# Reshaping a nanobody's interface with GrpE

The starting design was a 124-residue nanobody against the nucleotide exchange factor GrpE from the Parcubacteria group. All structures and effects on binding were computed with a model, and none was measured.

Target sequence: MSEQFKGEKGPASENLEDQKHRELQEAMDEEDRIMREIDNVLASTQDKAEAEKIVLEKLAPLMDEAMKKSSEALRVWLDTMREASERERKELNDMEKDLGKE

Starting nanobody: QVQLQESGGGLVQAGESLRLSCAASGGTDGIEAMGWFRQAPGKEREFVASIEISDGGTYAMDFVKGRFTISRDNSKNTLYLQMNSLKPEDTAVYYCAALVEFEYGGGTIYIDYWGQGTQVTVSS

Predicted complex (target, then binder):
């Protein structure tokens, strides 16, 4: 029932583009939040060695993961845009063929 | 380690054109894609357009289709965004981005590099 219902609801590509765009935005926003936290620790901690220790031990692993997610999300978004462009071109070509037959 | 520097922003009137440039330097051989994003005051950064380096394919959001054209000068490692028929809602800081694929025996990773942005302001 639900799987047949999904198949009849139309193409998922419109929702997919919005979803992948939002995932990219969320990844970039998380990277920005961690960068601000690093800046805050560096600015607010007088002992420079202690500030660097906090950054290296707590924030750097989070930043590494956020950067990986952001770059992966960007690659996925660019692929999604390519696929949407190719689909639009095919639909226009098919419409021209149908008009020419009639 | 890719460095990106945008230029070409400024103040223009609605209907006018601007061309943004982004010079890439450093380890540019691994760049797979480049693109432009923008961020208007109080809004999230949003994708505008991109170009794939391998085949030169370009892709742009519907809100700029027909008005903005992305291109790249391979001899200078410079990305461009030609912006025509500018509207007040195009006002934003425009950022250049590069996506780099790094391959080694353990797999493939991606790194994204960003410029500091250039301000575009379109008055009505």
């Amino acid at each position: 029932m639900s799987e047949q219902f999904k198949g009849e609801k139309g193409p998922a590509s419109e929702n997919l583009e919005d979803q992948k765009h939002r995932e990219l935005q969320e990844a970039m926003d998380e990277e920005d939040r961690i960068m601000r936290e690093i800046d805050n620790v560096l600015a607010s901690t007088q002992d420079k060695a202690e500030a660097e220790k906090i950054v290296l031990e707590k924030l750097a692993p989070l930043m590494d993961e956020a950067m990986k997610k952001s770059s992966e999300a960007l690659r996925v978004w660019l692929d999604t845009m390519r696929e949407a462009s190719e689909r639009e071109r095919k639909e226009l070509n098919d419409m021209e063929k149908d008009l020419g037959k009639e | 380690q890719v460095q990106l520097q945008e230029s070409g922003g400024g103040l223009v009137q609605a209907g006018e054109s601007l061309r943004l440039s982004c010079a890439a330097s450093g380890g540019t051989d691994g760049i797979e894609a480049m693109g432009w994003f923008r961020q208007a005051p109080g809004k999230e950064r949003e994708f505008v357009a991109s170009i794939e380096i391998s085949d030169g394919g370009t892709y742009a959001m519907d809100f700029v289709k027909g008005r903005f054209t992305i291109s790249r000068d391979n001899s200078k490692n410079t990305l461009y965004l030609q912006m025509n028929s500018l509207k007040p809602e195009d006002t934003a800081v425009y950022y250049c981005a590069a996506l780099v694929e790094f391959e080694y025996g353990g797999g493939t990773i991606y790194i994204d590099y960003w410029g500091q942005g250039t301000q575009v302001t379109v008055s009505s």

Residues are numbered sequentially along each chain, without an antibody numbering scheme.

The nanobody lay against a helical surface of GrpE. Its framework residues Phe37, Phe47 and Met61, with Tyr59 of CDR2, covered a hydrophobic patch that included the target's Met28, Leu74, Trp77, Leu78 and Met81. The binder's Glu32 and Glu52 formed salt bridges with target Arg75, while CDR3 rested around target Ser71. Each candidate was built on the best design so far, called the baseline, and compared with it.

## CDR3 around target Ser71

The first candidate carried Tyr110Ala/Ile111Tyr. Tyr110 had packed against target Ser71 and Arg75 and made a backbone hydrogen bond to Ser71, which Ile111 only grazed. The pair was computed to be unfavorable and was dropped. Ala110 kept the backbone bond but lost the packing, while Tyr111 hydrogen-bonded to target Asp64 and touched Met67. These gains may not have repaid the missing ring, though neither mutation was tested alone.

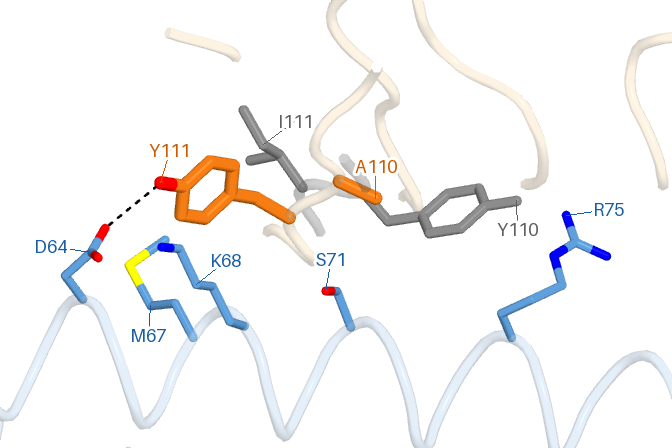
Tyr110Ala/Ile111Tyr near target Asp64, Met67, Ser71 and Arg75, with old side chains gray, new ones orange and target residues blue. Here and below, any dashes link polar atoms that lie close in one sampled model; the text counts only contacts that most of the models share.

Asp112Leu replaced an acid that hydrogen-bonded to target Ser70 and touched Ser71, but also lay close to the like-charged Glu31. The change was computed to be favorable and became the baseline. Leu112 packed against target Leu74 and made a backbone hydrogen bond to Ser71. Trading repulsion for hydrophobic contact probably outweighed the losses, which included a salt bridge from binder Lys65 to target Glu88.

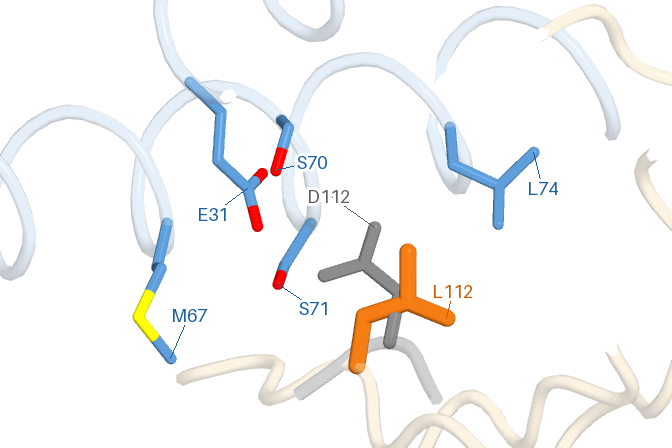
Asp112Leu among target Glu31, Ser70, Ser71 and Leu74.

## CDR2 and the target's arginines

Glu52Phe removed a salt bridge to target Arg75. It was computed to be strongly unfavorable, and the model could no longer place the nanobody with confidence. A bulky, neutral ring plausibly suited this charged spot poorly.

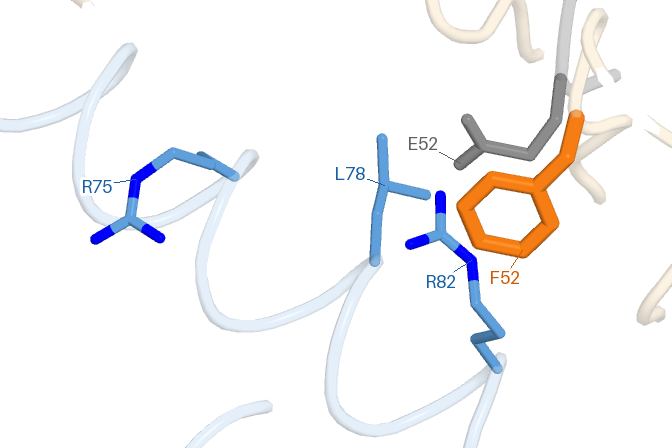
Glu52Phe beside target Arg75, Leu78 and Arg82.

Asp55Ala trimmed a residue that only brushed target Arg82. This too was computed to be highly unfavorable, leaving no reliable pose. So faint a contact did not explain so large an effect.

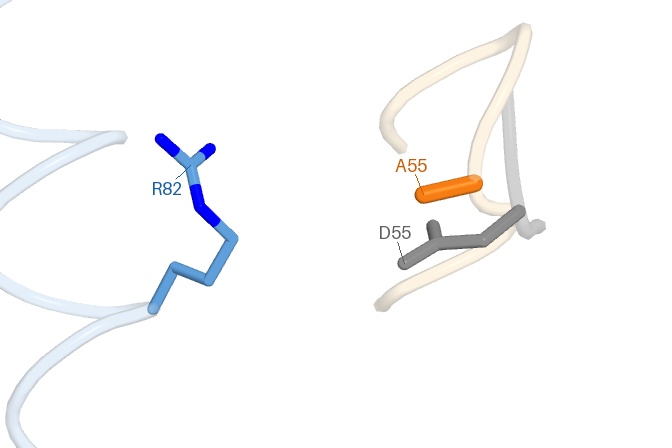
Asp55Ala near target Arg82.

## Along the CDR3 loop

Leu99 nestled against target Ser71, Leu74 and Arg75, and Leu99Asp put a charge there. The computed effect was severely unfavorable, with no trustworthy binding pose. Despite the nearby arginine, the site probably needed nonpolar packing, and burying a carboxylate costs it its contact with water.

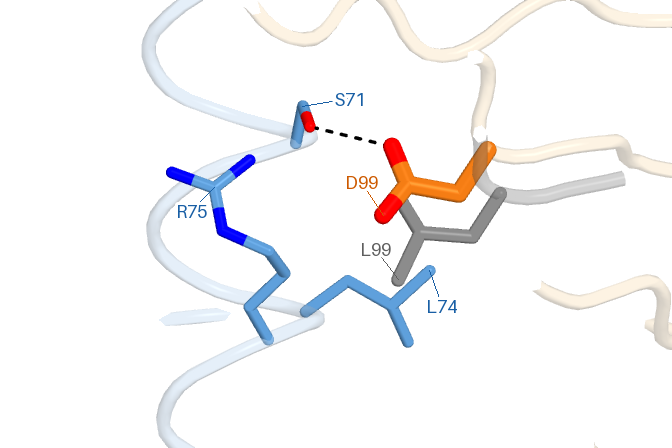
Leu99Asp facing target Ser71, Leu74 and Arg75.

Tyr104Asp altered a residue with no persistent target contact. Computed to be favorable, it joined Leu112 in the baseline. Asp104 made no lasting contact either, so the interface offered no direct explanation; an effect on loop shape was one possibility.

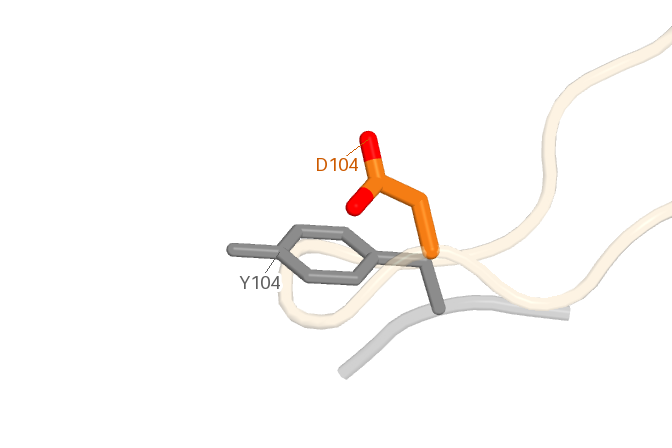
Tyr104Asp, with the old binder laid onto the new pose and no target residue close enough to draw.

Leu99Ile/Leu112Ile swapped two leucines for their isomer. Both had packed against target Ser71 and Leu74, and Leu99 also against Arg75. The combination was computed to be unfavorable and was set aside. Ile112 preserved its contacts, whereas Ile99 lost Ser71. Isoleucine branches closer to the backbone, which may have spoiled the fit at 99, but this pair alone could not assign the cost.

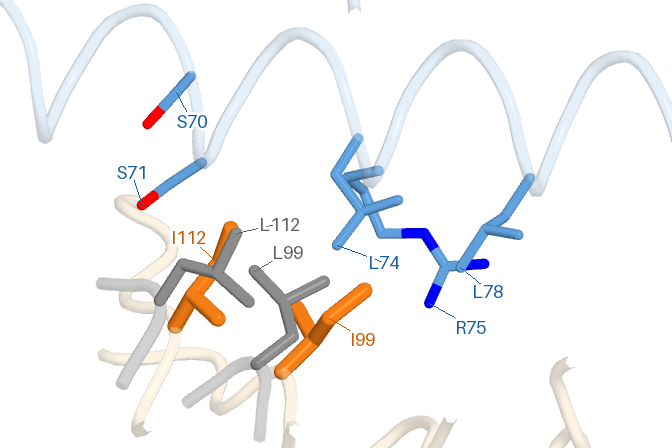
Leu99Ile/Leu112Ile against target Ser71, Leu74, Arg75 and Leu78.

## Packing near target Met81 and Arg75

Asp55Ser/Tyr59Ser changed two CDR2 residues, the first lightly touching target Arg82 and the second packed against Met81. Together they were computed to be unfavorable. Ser55 had no stable contact, and Ser59 scarcely reached Met81. Binder Glu52 also lost a salt bridge it had by then formed with target Arg82 and lay near the acidic Asp79. Poorer packing and charge pairing could both have contributed.

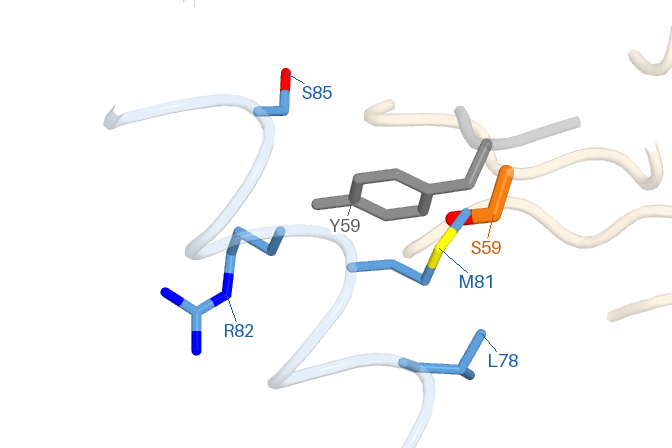
Tyr59Ser near target Leu78, Met81, Arg82 and Ser85.

Leu99Phe enlarged the side chain lying against target Ser71, Leu74 and Arg75. A strongly unfavorable effect was computed, and no convincing pose emerged. With aspartate and isoleucine also faring poorly, this position appeared to need leucine's shape as well as its hydrophobicity.

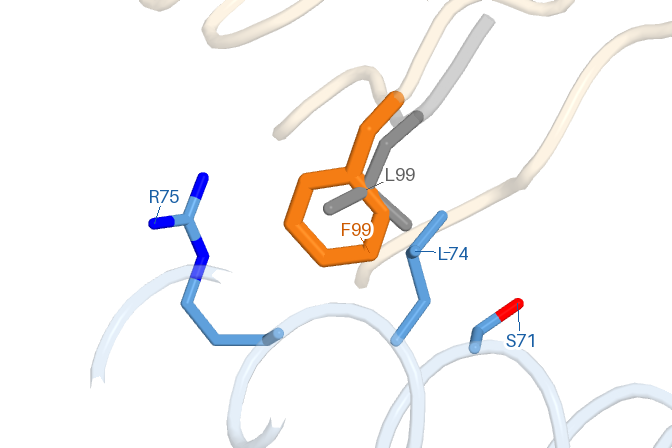
Leu99Phe beside target Ser71, Leu74 and Arg75.

Tyr59Gly/Tyr110Asn removed two rings, one resting on target Met81 and the other on Ser71 and Arg75. This candidate was computed to be unfavorable, so the baseline stood. Both replacements kept only marginal contact, and binder Glu52 again lost its bridge to target Arg82. Binder Phe47 picked up contact with Met81, apparently too little to compensate.

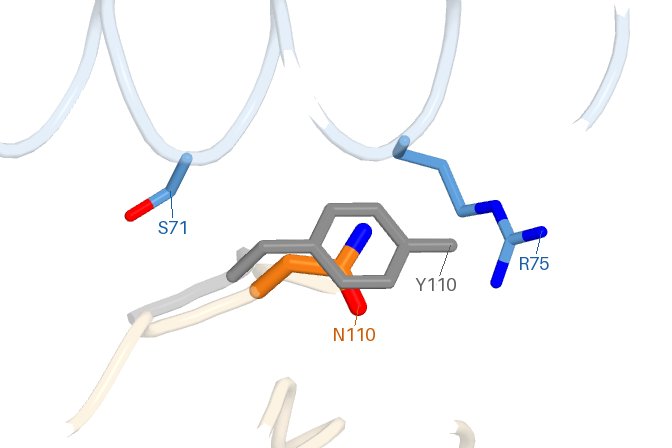
Tyr110Asn near target Ser71 and Arg75.

## CDR1 and the hydrophobic patch

Gly30Asp added an acid at a CDR1 position with no regular target contact. It was computed to be neutral and was not kept. Asp30 found no partner, and although binder Ser50 now touched target Leu78, no net benefit followed.

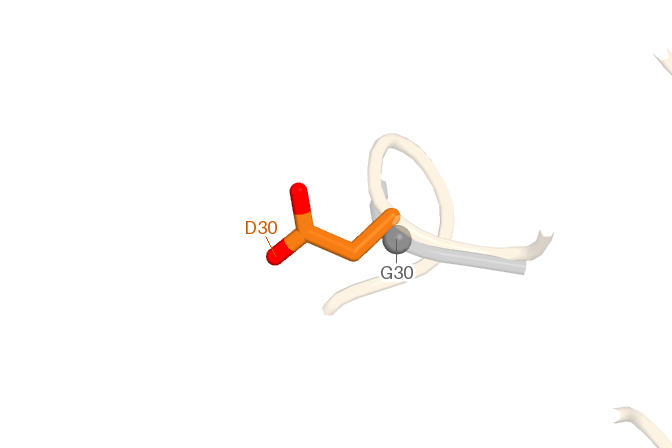
Gly30Asp, with no target residue near enough to draw.

Tyr59Phe/Leu112Ile made two conservative changes. Tyr59 had packed against target Met81, and Leu112 against Ser71 and Leu74. The pair was computed to be favorable, and both mutations entered the baseline. Phe59 reached target Trp77 as well as Met81, Ile112 kept leucine's contacts, and binder Ser50 packed against target Leu78. Without its hydroxyl, the ring at 59 may have settled better into the nonpolar patch.

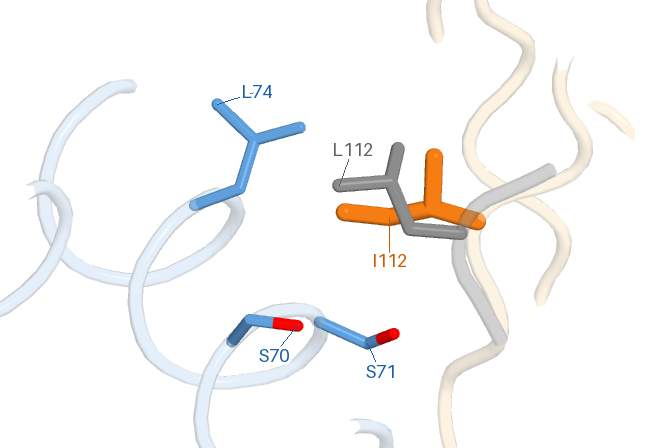
Leu112Ile against target Ser70, Ser71 and Leu74.

## CDR3 positions 110 to 112

Tyr110Phe removed the hydroxyl from the ring lying on target Ser71 and Arg75. The computed effect was neutral, and tyrosine stayed. Phe110 made the same contacts, suggesting that the ring supplied the useful packing.

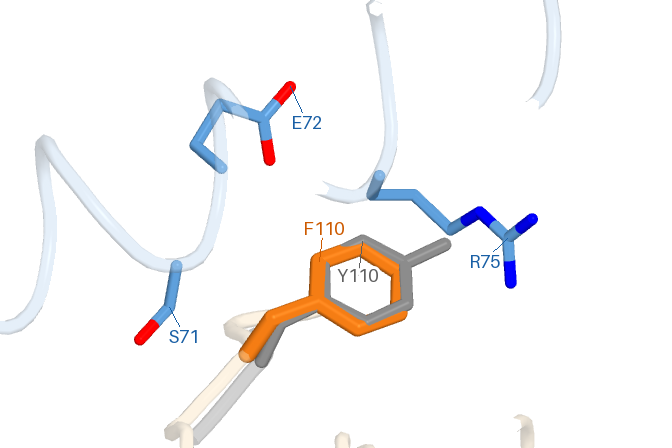
Tyr110Phe near target Ser71, Glu72 and Arg75.

Ile111His changed a residue that merely skimmed target Ser71. It was computed to make little difference and was not adopted. His111 only grazed Ser71 and Met67, as expected of a peripheral position, though binder Leu99 regained contact with target Leu74.

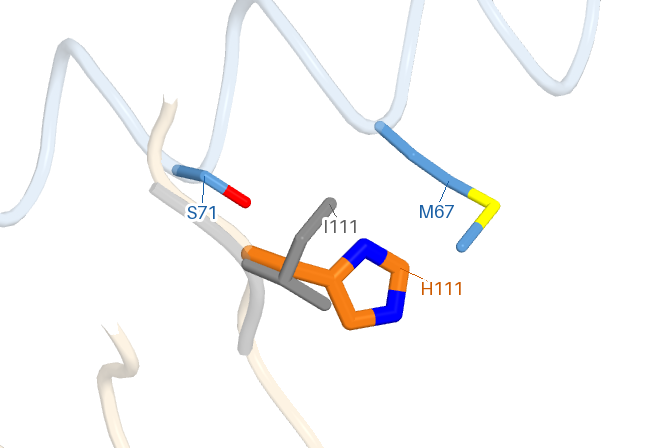
Ile111His near target Met67 and Ser71.

Ile112Leu reverted the residue packed against target Ser71 and Leu74. The reversal was computed to be neutral, so isoleucine remained. Leucine reproduced the packing and the backbone hydrogen bond. The isomers thus seemed interchangeable here, which pointed to Tyr59Phe as the source of the earlier gain and Leu99Ile as the source of the earlier loss.

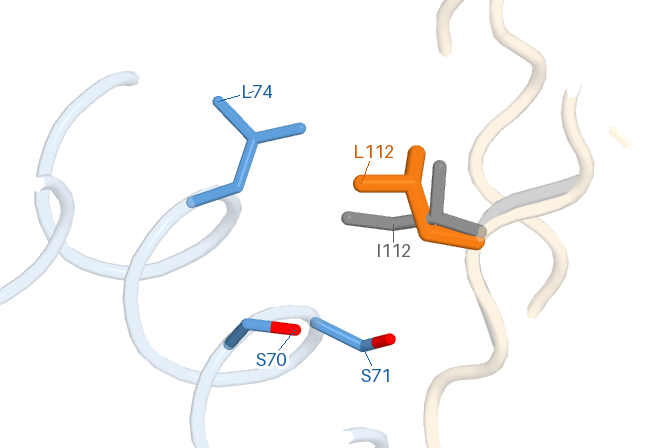
Ile112Leu against target Ser70, Ser71 and Leu74.

## Around target Arg75 and Arg82

Glu32Gln neutralized the CDR1 residue that formed a salt bridge with target Arg75. No appreciable change was computed, and the baseline kept glutamate. Gln32 hardly touched the arginine, so this bridge seemed dispensable, perhaps because binder Glu52 also paired with it.

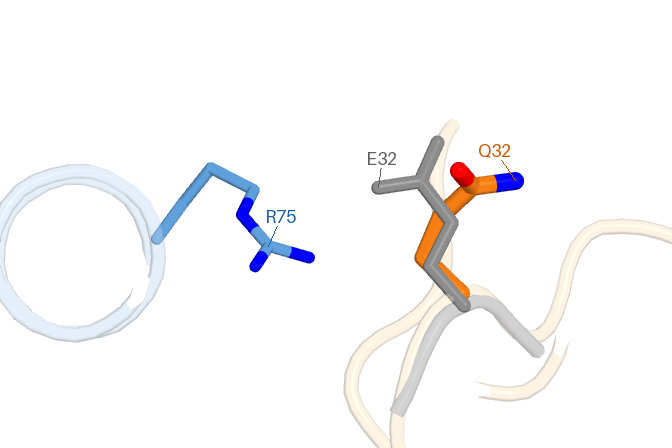
Glu32Gln beside target Arg75.

Asp55Tyr placed a ring where aspartate had lightly touched target Arg82. It was computed to be neutral and was not carried forward. Tyr55 packed against the arginine, possibly making up for whatever aspartate had provided. Charge was therefore not essential here, and the steep cost of alanine remained unexplained.

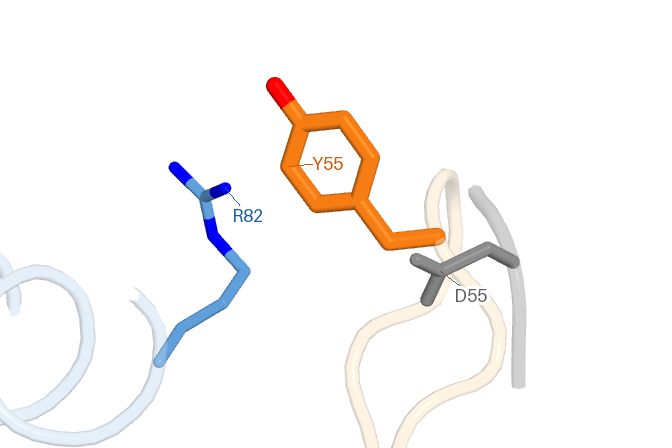
Asp55Tyr beside target Arg82.

Glu52Ala/Ile112Val shortened two side chains. Glu52 had bridged target Arg75 and Arg82, while Ile112 packed against Ser71 and Leu74. The pair was computed to be unfavorable and was discarded. Ala52 lost both salt bridges, Val112 no longer reached Leu74, and binder Met61 lost contact with target His21. Either mutation could have been responsible.

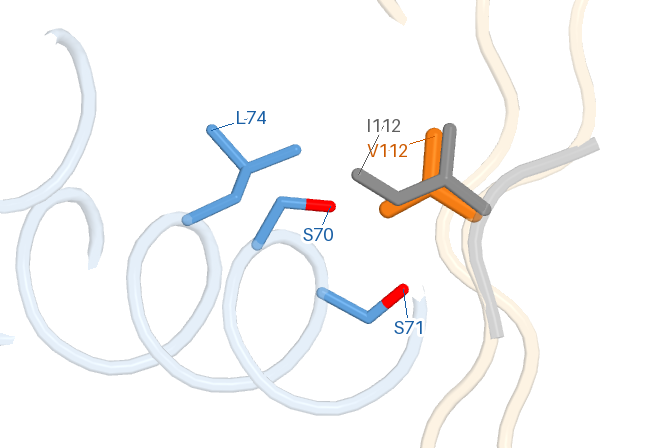
Ile112Val near target Ser70, Ser71 and Leu74.

## What this GrpE surface asks of a binder

The best design carried Tyr59Phe/Tyr104Asp/Asp112Ile. Its predicted binding was far more favorable than that of the starting nanobody, and its interface was modelled with confidence.

Final nanobody: QVQLQESGGGLVQAGESLRLSCAASGGTDGIEAMGWFRQAPGKEREFVASIEISDGGTFAMDFVKGRFTISRDNSKNTLYLQMNSLKPEDTAVYYCAALVEFEDGGGTIYIIYWGQGTQVTVSS

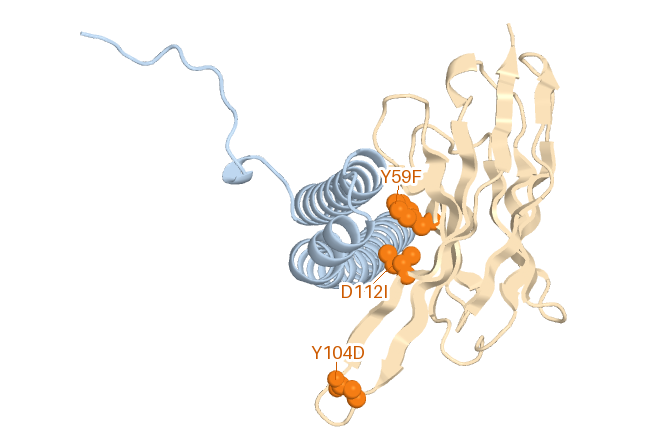
The final complex, with the target pale blue, the binder pale orange and side chains that differ from the start as orange spheres.

The predictions favored nonpolar coverage of target Leu74, Trp77, Leu78 and Met81. Binder Phe37, Phe47 and Met61 supplied part of it and were never varied. They were best complemented by phenylalanine at binder position 59 and leucine or isoleucine at 112. Near target Ser71 and Arg75, the model preferred leucine at 99 and an aromatic ring at 110.

Among the binder's acids, Glu52 was favored between target Arg75 and Arg82, whereas Glu32 could give way to glutamine. Position 55 accepted aspartate or tyrosine, and Asp104 was preferred to tyrosine without any visible contact. Positions 30 and 111 tolerated the single mutations tried.

The predictions argued against an acid at 112 near target Glu31, aspartate or phenylalanine at 99, phenylalanine at 52 and alanine at 55. Shrinking the side chains at 52, 59, 110 or 112 also looked unwise, although that evidence came only from paired mutations.